Designing an antibody Fv against ThiS

The target is the bacterial thiamine biosynthesis protein ThiS: MALQLTVNGEARTLDPQPDPPGLLQVVEALGHNPALVVVEHNGTIVPRRRWPDSTILNGDNLEIVTIVGGGS

The starting design, numbered sequentially along each chain: VH: QITLKESGPTLVKPTQTLTLTCTFSGFSLSTGIVRISWIRQPPGKALEWLASIDWRDRKYYNPSLKSRLTVTKDTSKNQVVLTMTNMDPVDTATYYCARQDFNELKYWGQGTLVTVSS VL: DIQMTQSPSSLSTSVGDRVTITCRASQDNKGVVAWYQQKPGKAPKLLIYDIDLLESGVASRFSGSGSGTDFTFTISSLQPEDVATYFCQQHLKRRLTFGQGTKLEIK

Backbone model:
């Protein structure tokens, strides 16, 4: 089963989808370090401690933003 | 230090278009998950969200007012502009712009009272 | 349908009393609930975010709790400077929705 998403404005497909299709697993499958990003899921920024309760469905929108911008 | 300030007319006549400018400093809308949100509050009443514009120039509007609202930004001037058409006396309110960090509005302008009256 | 229903609309109580204000969300909001204090003529001030996290510089007598769609804001011991209107807020599907407000007064 494949999971079809919009990630940062671009279509992405995870095939097979993560099992379970939770926010943490999806972020990892998309190649991001979960500790270094903030995620907006369908128009709500998901607090870190709510990630375990966040299920990702087909057609969902994710905005993933890296938070390590203190390099300057 | 992060600041926001609303500017524009304080008195408009019914049917006129209101244009408000939010001028902000101490941050940029070009990075991070930061939005500028417009909120109004009629005297003695609840806060009502009007519109938001985010870091990717996406615009979101209160559905009950969507046909009357336009929000735009000019990142080079650190400004966001709200336009609201066909003003009516029921639109008399204090209008705020606020910086939305994540899901919360930590930084608010002082607000500007806009009175709609003949 | 995205709504926050806040109660009570007003509350009058004594210094030192415990104050409780509630909000109910019409649908699950991923625990994205904030509480604001607003004094006359001023913009709202953020007190609590993410259900129960205190904003920096906010007194520890303020707290939040809740789960599902039911959320509570508490002042453990009311102080004179806490006279204000309090609002809950959520951010869901890129919409900001506020409770109707609770006007808090001292007897």
């Amino acid at each position: 089963m494949a999971l079809q998403l919009t990630v940062n404005g671009e279509a992405r497909t995870l095939d097979p989808q993560p099992d379970p299709p939770g926010l943490l697993q999806v972020v990892e499958a998309l190649g991001h370090n979960p500790a270094l990003v903030v995620v907006e899921h369908n128009g709500t920024i998901v607090p870190r401690r709510r990630w375990p309760d966040s299920t990702i469905l087909n057609g969902d929108n994710l905005e993933i933003v890296t938070i390590v911008g203190g390099g300057s | 230090q992060i600041t926001l300030k609303e500017s524009g007319p304080t008195l408009v006549k019914p049917t006129q278009t209101l244009t408000l400018t939010c001028t902000f400093s101490g941050f940029s809308l070009s990075t991070g998950i930061v939005r500028i949100s417009w909120i109004r509050q009629p005297p003695g009443k609840a806060l009502e969200w009007l519109a938001s514009i985010d870091w990717r120039d996406r615009k979101y509007y209160n559905p009950s007012l969507k046909s009357r609202l336009t929000v735009t930004k000019d990142t080079s001037k650190n400004q966001v502009v709200l336009t609201m058409t066909n003003m009516d006396p029921v639109d008399t309110a204090t209008y705020y712009c606020a910086r939305q960090d994540f899901n919360e509005l930590k930084y608010w302008g002082q607000g500007t009272l806009v009175t709609v009256s003949s | 349908d995205i709504q926050m229903t806040q109660s009570p609309s007003s509350l009058s109580t004594s210094v030192g009393d415990r104050v409780t204000i509630t909000c109910r969300a019409s649908q699950d909001n991923k625990g994205v609930v904030a509480w604001y204090q607003q004094k006359p003529g001023k913009a709202p001030k953020l007190l609590i975010y993410d259900i129960d996290l205190l904003e920096s510089g906010v007194a520890s007598r303020f707290s939040g709790s809740g789960s599902g769609t039911d959320f509570t804001f508490t002042i453990s011991s009311l102080q004179p400077e806490d006279v204000a209107t309090y609002f809950c807020q959520q951010h869901l599907k890129r919409r900001l929705t506020f409770g109707q407000g609770t006007k808090l007064e001292i007897k």

All structures and binding effects described here are computed predictions, not measurements.

Does heavy G32->A + heavy I33->F + heavy K106->D compromise predicted binding relative to the starting design? No, it improves it, and all three mutations are kept. Heavy F33 rests against target V38, I45 and V65 as isoleucine did, and its larger ring may cover this hydrophobic patch better. Heavy A32 now grazes target V65, while heavy position 106 stays out of steady contact. No single mutation can be credited.

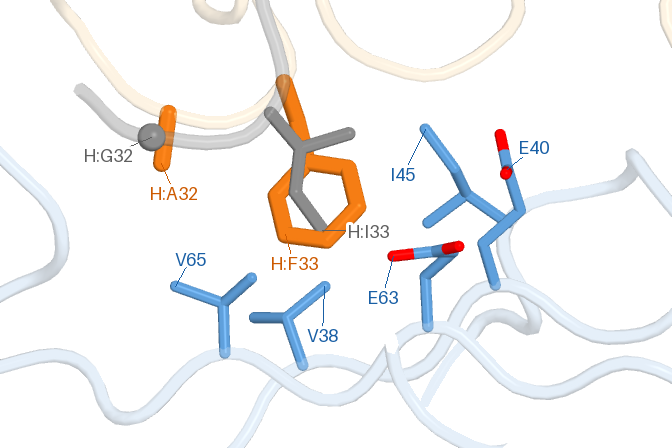
Heavy I33->F + heavy G32->A near target V38, I45 and V65, with old side chains gray, new ones orange and target residues blue. Each close-up shows one of several predicted models, with close polar atoms joined by dashes; the description keeps to bonds found in a majority of the models.

Is light L53->T + light H91->S predicted to bind better, worse or the same as the best design so far? Worse, so it is dropped. Light S91 preserves the backbone hydrogen bond to target T44, but light T53 loses leucine's packing against target R49, perhaps because threonine is too short. Light K30 also leaves target H41 and T44.

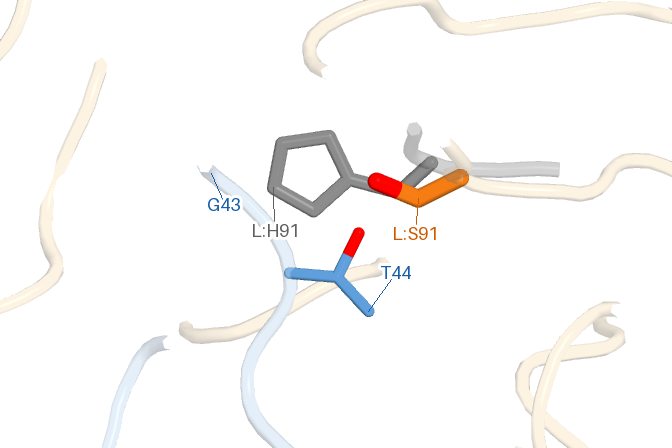
Light H91->S beside target G43 and T44.

Up, down or flat: predicted binding after heavy R35->Y + light L92->Y? Far down, and neither stays. Heavy R35's salt bridge with target E40 becomes a hydrogen bond from neutral tyrosine, probably a poorer partner for a carboxylate. Light position 92 only brushes target G43 and T44 either way, though light K30 and V32 lose their packing on target T44.

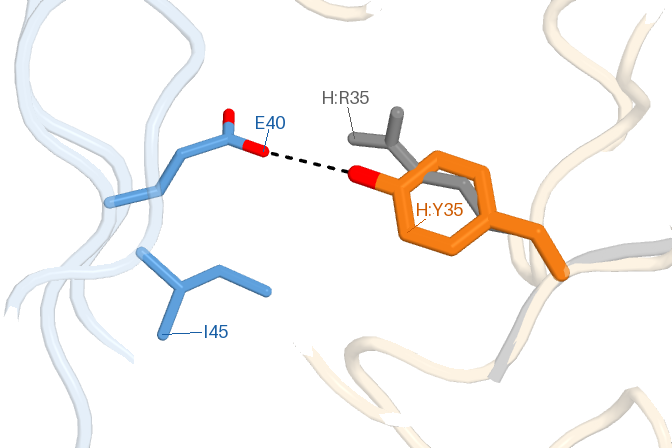
Heavy R35->Y beside target E40 and I45.

How does heavy F33->V + heavy R56->Y + light K93->T affect the modelled bound state? It is destabilised, and the variant is discarded. Heavy V33 reaches target V38 but no longer I45 or V65. Heavy Y56 trades a salt bridge with target E63 for packing on V65. Either loss could matter, while light position 93 remains marginal.

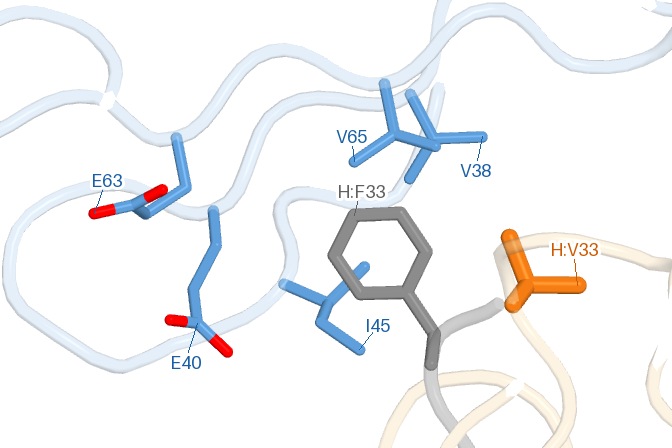
Heavy F33->V among target V38, I45 and V65.

Is tighter or looser binding expected after heavy R35->I + heavy N103->S? Much looser, so both are dropped. No reliable bound arrangement emerges, leaving the new contacts unknown. Isoleucine cannot replace heavy R35's salt bridge to target E40, and serine may be too short to repeat heavy N103's hydrogen bond to the target I45 backbone.

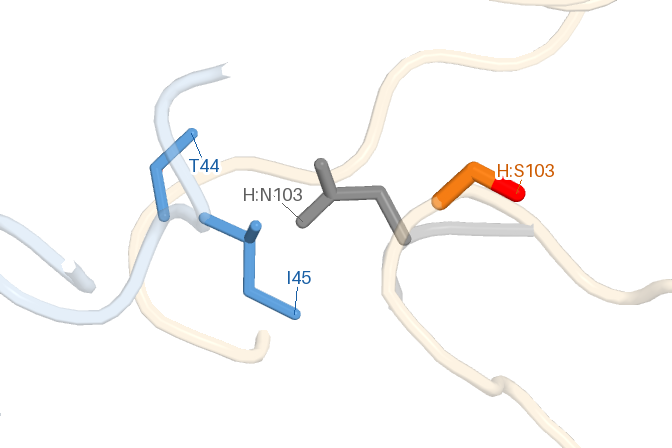
Heavy N103->S near target T44 and I45.

Does heavy F102->R + light V32->A compromise predicted binding? No, it is an improvement, and both carry forward. Heavy R102 lies against target V38 and I45 as phenylalanine did, plausibly through its hydrocarbon stem. Light A32 gives up valine's packing on target T44 and P47, while heavy A32 and F33 settle onto target V65 and E40 respectively. Light D50 loses its salt bridges, so the contacts do not clearly explain the gain.

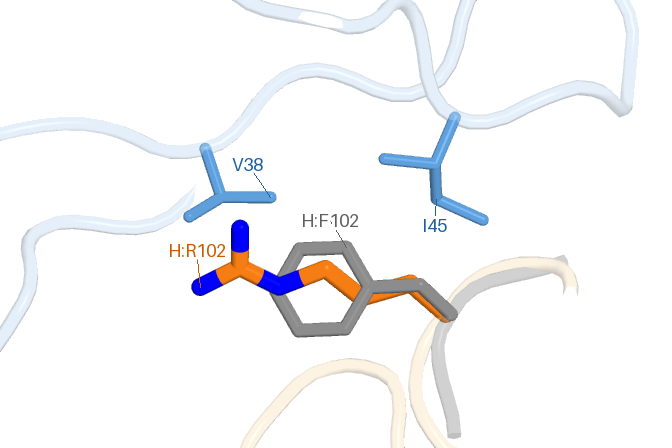
Heavy F102->R beside target V38 and I45.

Is light H91->L + light L92->H better, worse or the same for predicted binding? Worse, and it is set aside. Light position 91 loses its backbone hydrogen bond to target T44, and light position 92 stays peripheral. Light R94 also loses its bonds to target E40 and G43, suggesting that the loop sits less well.

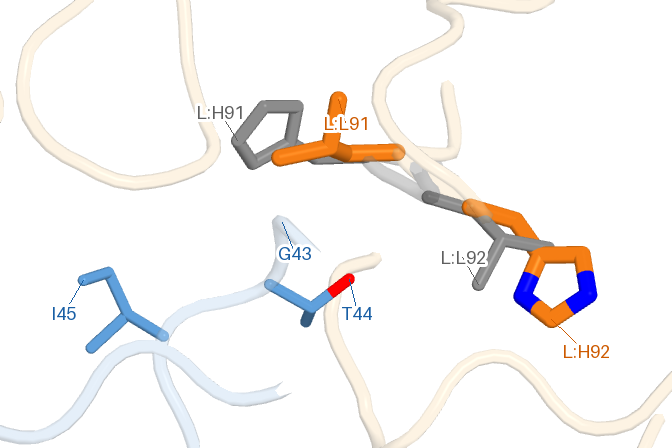
Light H91->L + light L92->H near target G43, T44 and I45.

Does predicted binding go up, go down or stay flat after heavy R56->K + heavy N103->H + light D52->G? It goes far down, and none is kept. The old residues, in that order, engaged target E63, I45 and R49 through polar contacts. The variant cannot be placed with confidence, so the cause stays unresolved.

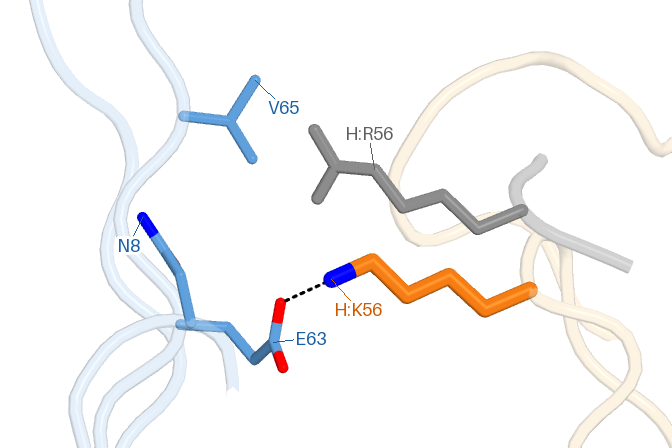
Heavy R56->K near target N8, E63 and V65.

What is the impact of heavy R58->Y + light K93->T on the modelled bound state? It is roughly unaltered, and the best design so far stands. Heavy Y58 loses arginine's salt bridge to target E63, and light T93 skims target N42, G43 and T44 as lysine did. That bridge may be dispensable, or offset by light D50 pairing again with target R49 and R50.

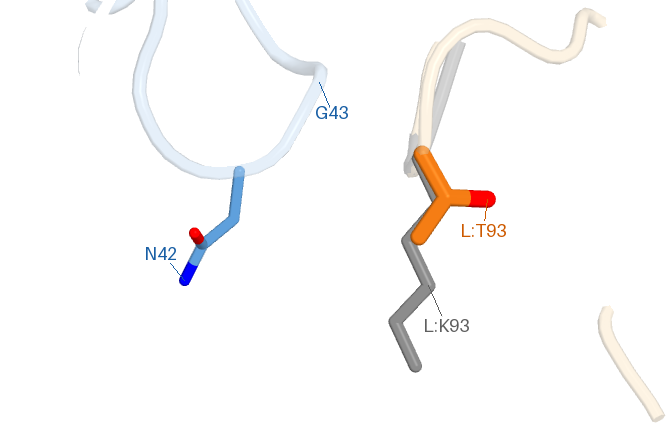
Light K93->T beside target N42 and G43.

Tighter or looser predicted binding after heavy F33->R + light H91->L + light K93->A? Much looser, so all are rejected. There is no dependable model of this complex. Replacing heavy F33 with a charged residue may spoil its fit over target V38, I45 and V65, but light H91->L also featured in an earlier setback.

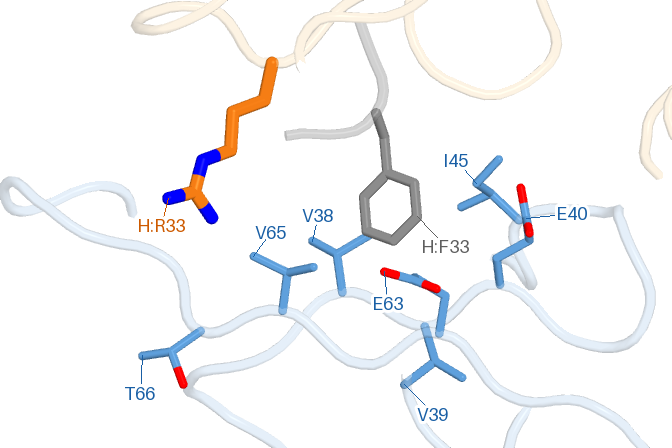
Heavy F33->R, laid onto the earlier design's pose, among target V38, E40, I45, E63 and V65.

Does heavy F33->V + light D52->N compromise predicted binding? Yes, and both are dropped. Heavy V33 retains target V38 and V65 but lets go of E40, I45 and E63, again suggesting that valine is too small. Light N52 offers target R49 a hydrogen bond in place of a salt bridge, which may add to the cost.

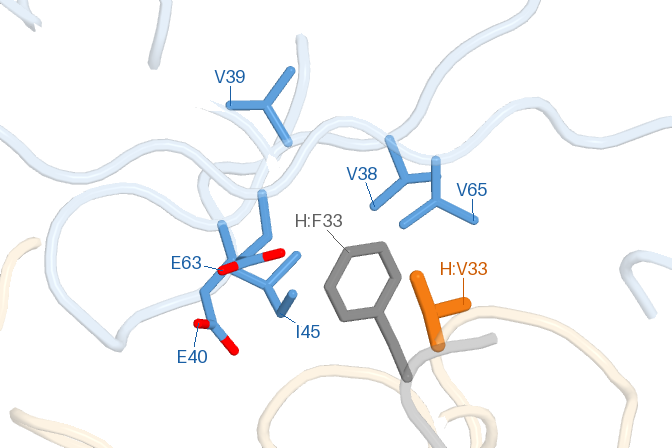
Heavy F33->V near target V38, E40, I45, E63 and V65.

Is heavy R58->N + light R94->Y expected to bind better, worse or the same? Better, and it becomes the best design so far. The arginines' salt bridges to target E63 and E40 disappear. Light Y94, however, keeps the backbone hydrogen bond with target G43, adds packing on N42 and hydrogen bonds to N61. With heavy R35 and R56 still available to those acids, a closer fit to this target loop may be worth more than extra charge.

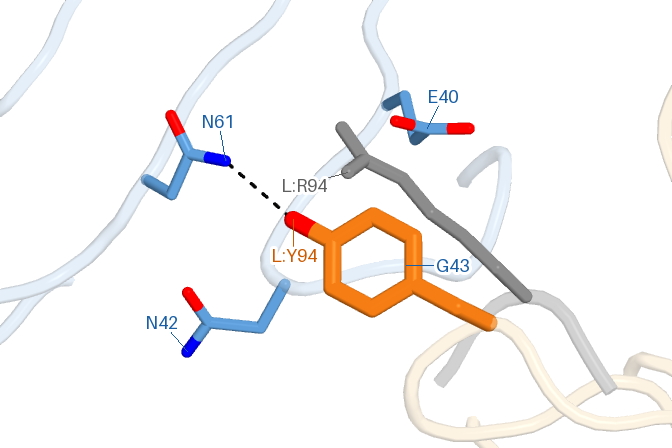
Light R94->Y among target E40, N42, G43 and N61.

Up, down or flat: computed binding after light N29->R + light L92->V? Down, so neither is retained. Light R29 loses asparagine's faint contact with target T44, and light V92 is as peripheral as leucine was. Light K30 loses its hydrogen bond to target H41 and its packing on T44, so the harm may be indirect.

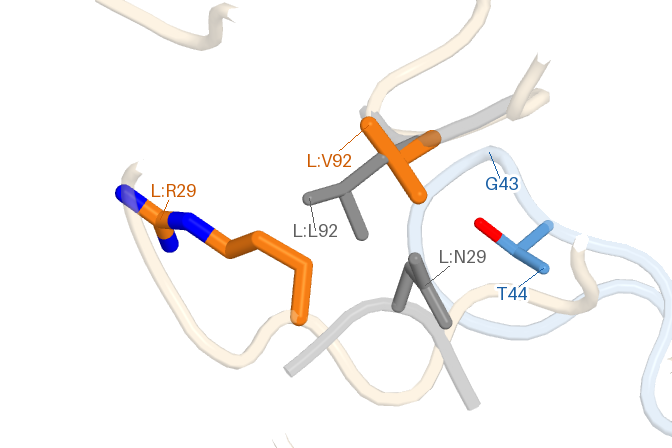
Light N29->R + light L92->V near target G43 and T44.

How does the modelled bound state respond to heavy R102->E + heavy N103->R? It is greatly destabilised, and the pair is discarded. Heavy E102 holds target I45 but loses V38, while heavy R103 forfeits both asparagine's packing on target I45 and its hydrogen bond to that backbone. Arginine is plausibly too long there, and glutamate may suit poorly a hydrophobic patch bordered by acids.

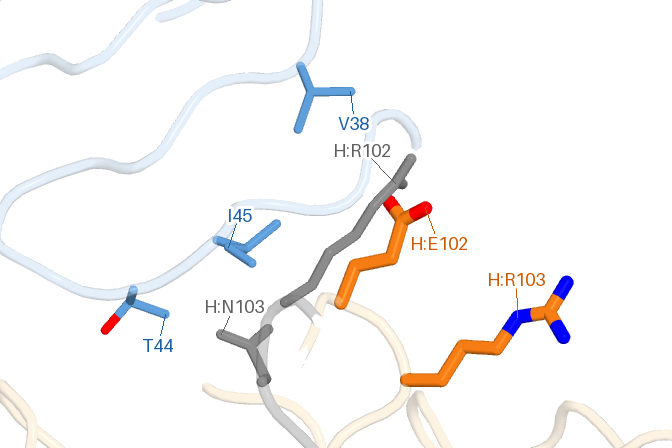
Heavy R102->E + heavy N103->R near target V38, T44 and I45.

Is binding predicted to tighten or loosen after light K30->D + light H91->R? It loosens sharply, and neither stays. Light K30's hydrogen bond to the target H41 backbone is lost, as are light H91's to target G43 and T44. Both replacements make only glancing contact, which probably leaves this target loop poorly held.

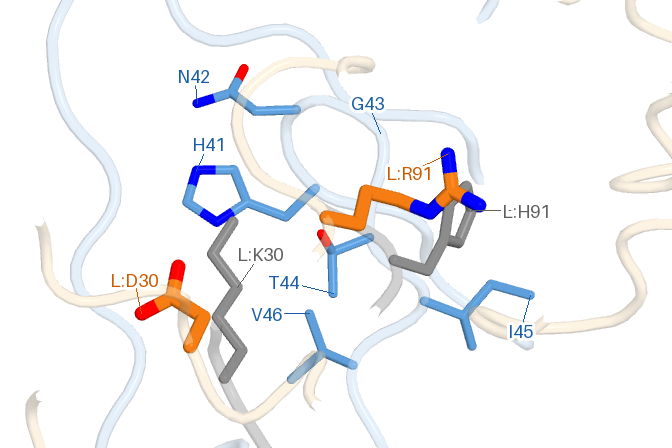
Light K30->D + light H91->R near target H41, G43 and T44.

Does light I51->E + light D52->L compromise predicted binding? No, it improves it, and both are kept. Light I51 only leaned on target R50, whereas glutamate forms salt bridges with target R49 and R50. Light L52 replaces aspartate's bridge to target R49 with packing. Moving the acid along one position seems to serve both arginines, even though light K30 releases target H41 and T44.

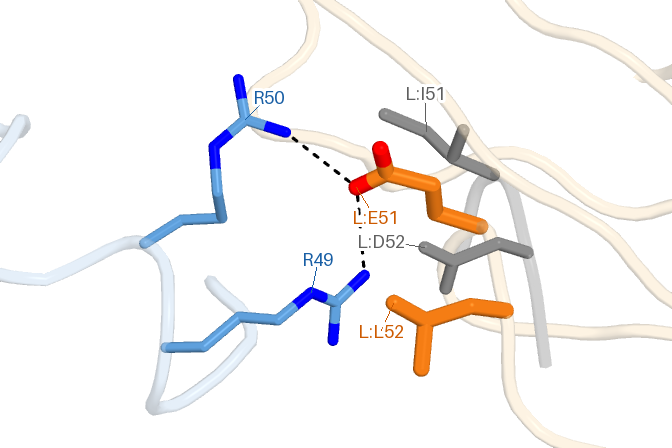
Light I51->E + light D52->L beside target R49 and R50.

The best design overall is predicted to bind far better than the start, with a confidently modelled interface. It carries heavy G32->A + I33->F + R58->N + F102->R + K106->D and light V32->A + I51->E + D52->L + R94->Y.

Its sequence: VH: QITLKESGPTLVKPTQTLTLTCTFSGFSLSTAFVRISWIRQPPGKALEWLASIDWRDNKYYNPSLKSRLTVTKDTSKNQVVLTMTNMDPVDTATYYCARQDRNELDYWGQGTLVTVSS VL: DIQMTQSPSSLSTSVGDRVTITCRASQDNKGAVAWYQQKPGKAPKLLIYDELLLESGVASRFSGSGSGTDFTFTISSLQPEDVATYFCQQHLKYRLTFGQGTKLEIK

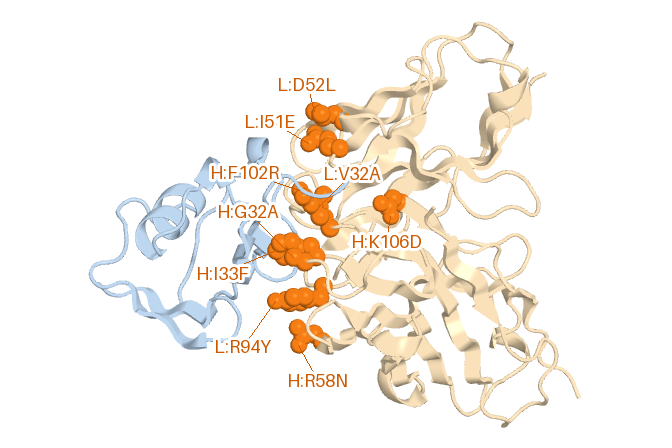
The whole final complex, with the target pale blue, the binder pale orange and side chains that differ from the start as orange spheres.

The predictions favor a large hydrophobic residue like heavy F33 over target V38, I45 and V65, supported by a long side chain like heavy R102. They favor positive charge at heavy R35 and R56 opposite target E40 and E63, and an acid beside a hydrophobe, light E51 and L52, opposite target R49 and R50. Along the target loop from N42 to I45, they favor the hydrogen bonds of heavy N103, light H91 and aromatic light Y94.

Because the mutations come in groups, the cautions are inferences. The predictions argue against shrinking or charging heavy F33, removing heavy R35's charge, and replacing heavy N103 or light H91.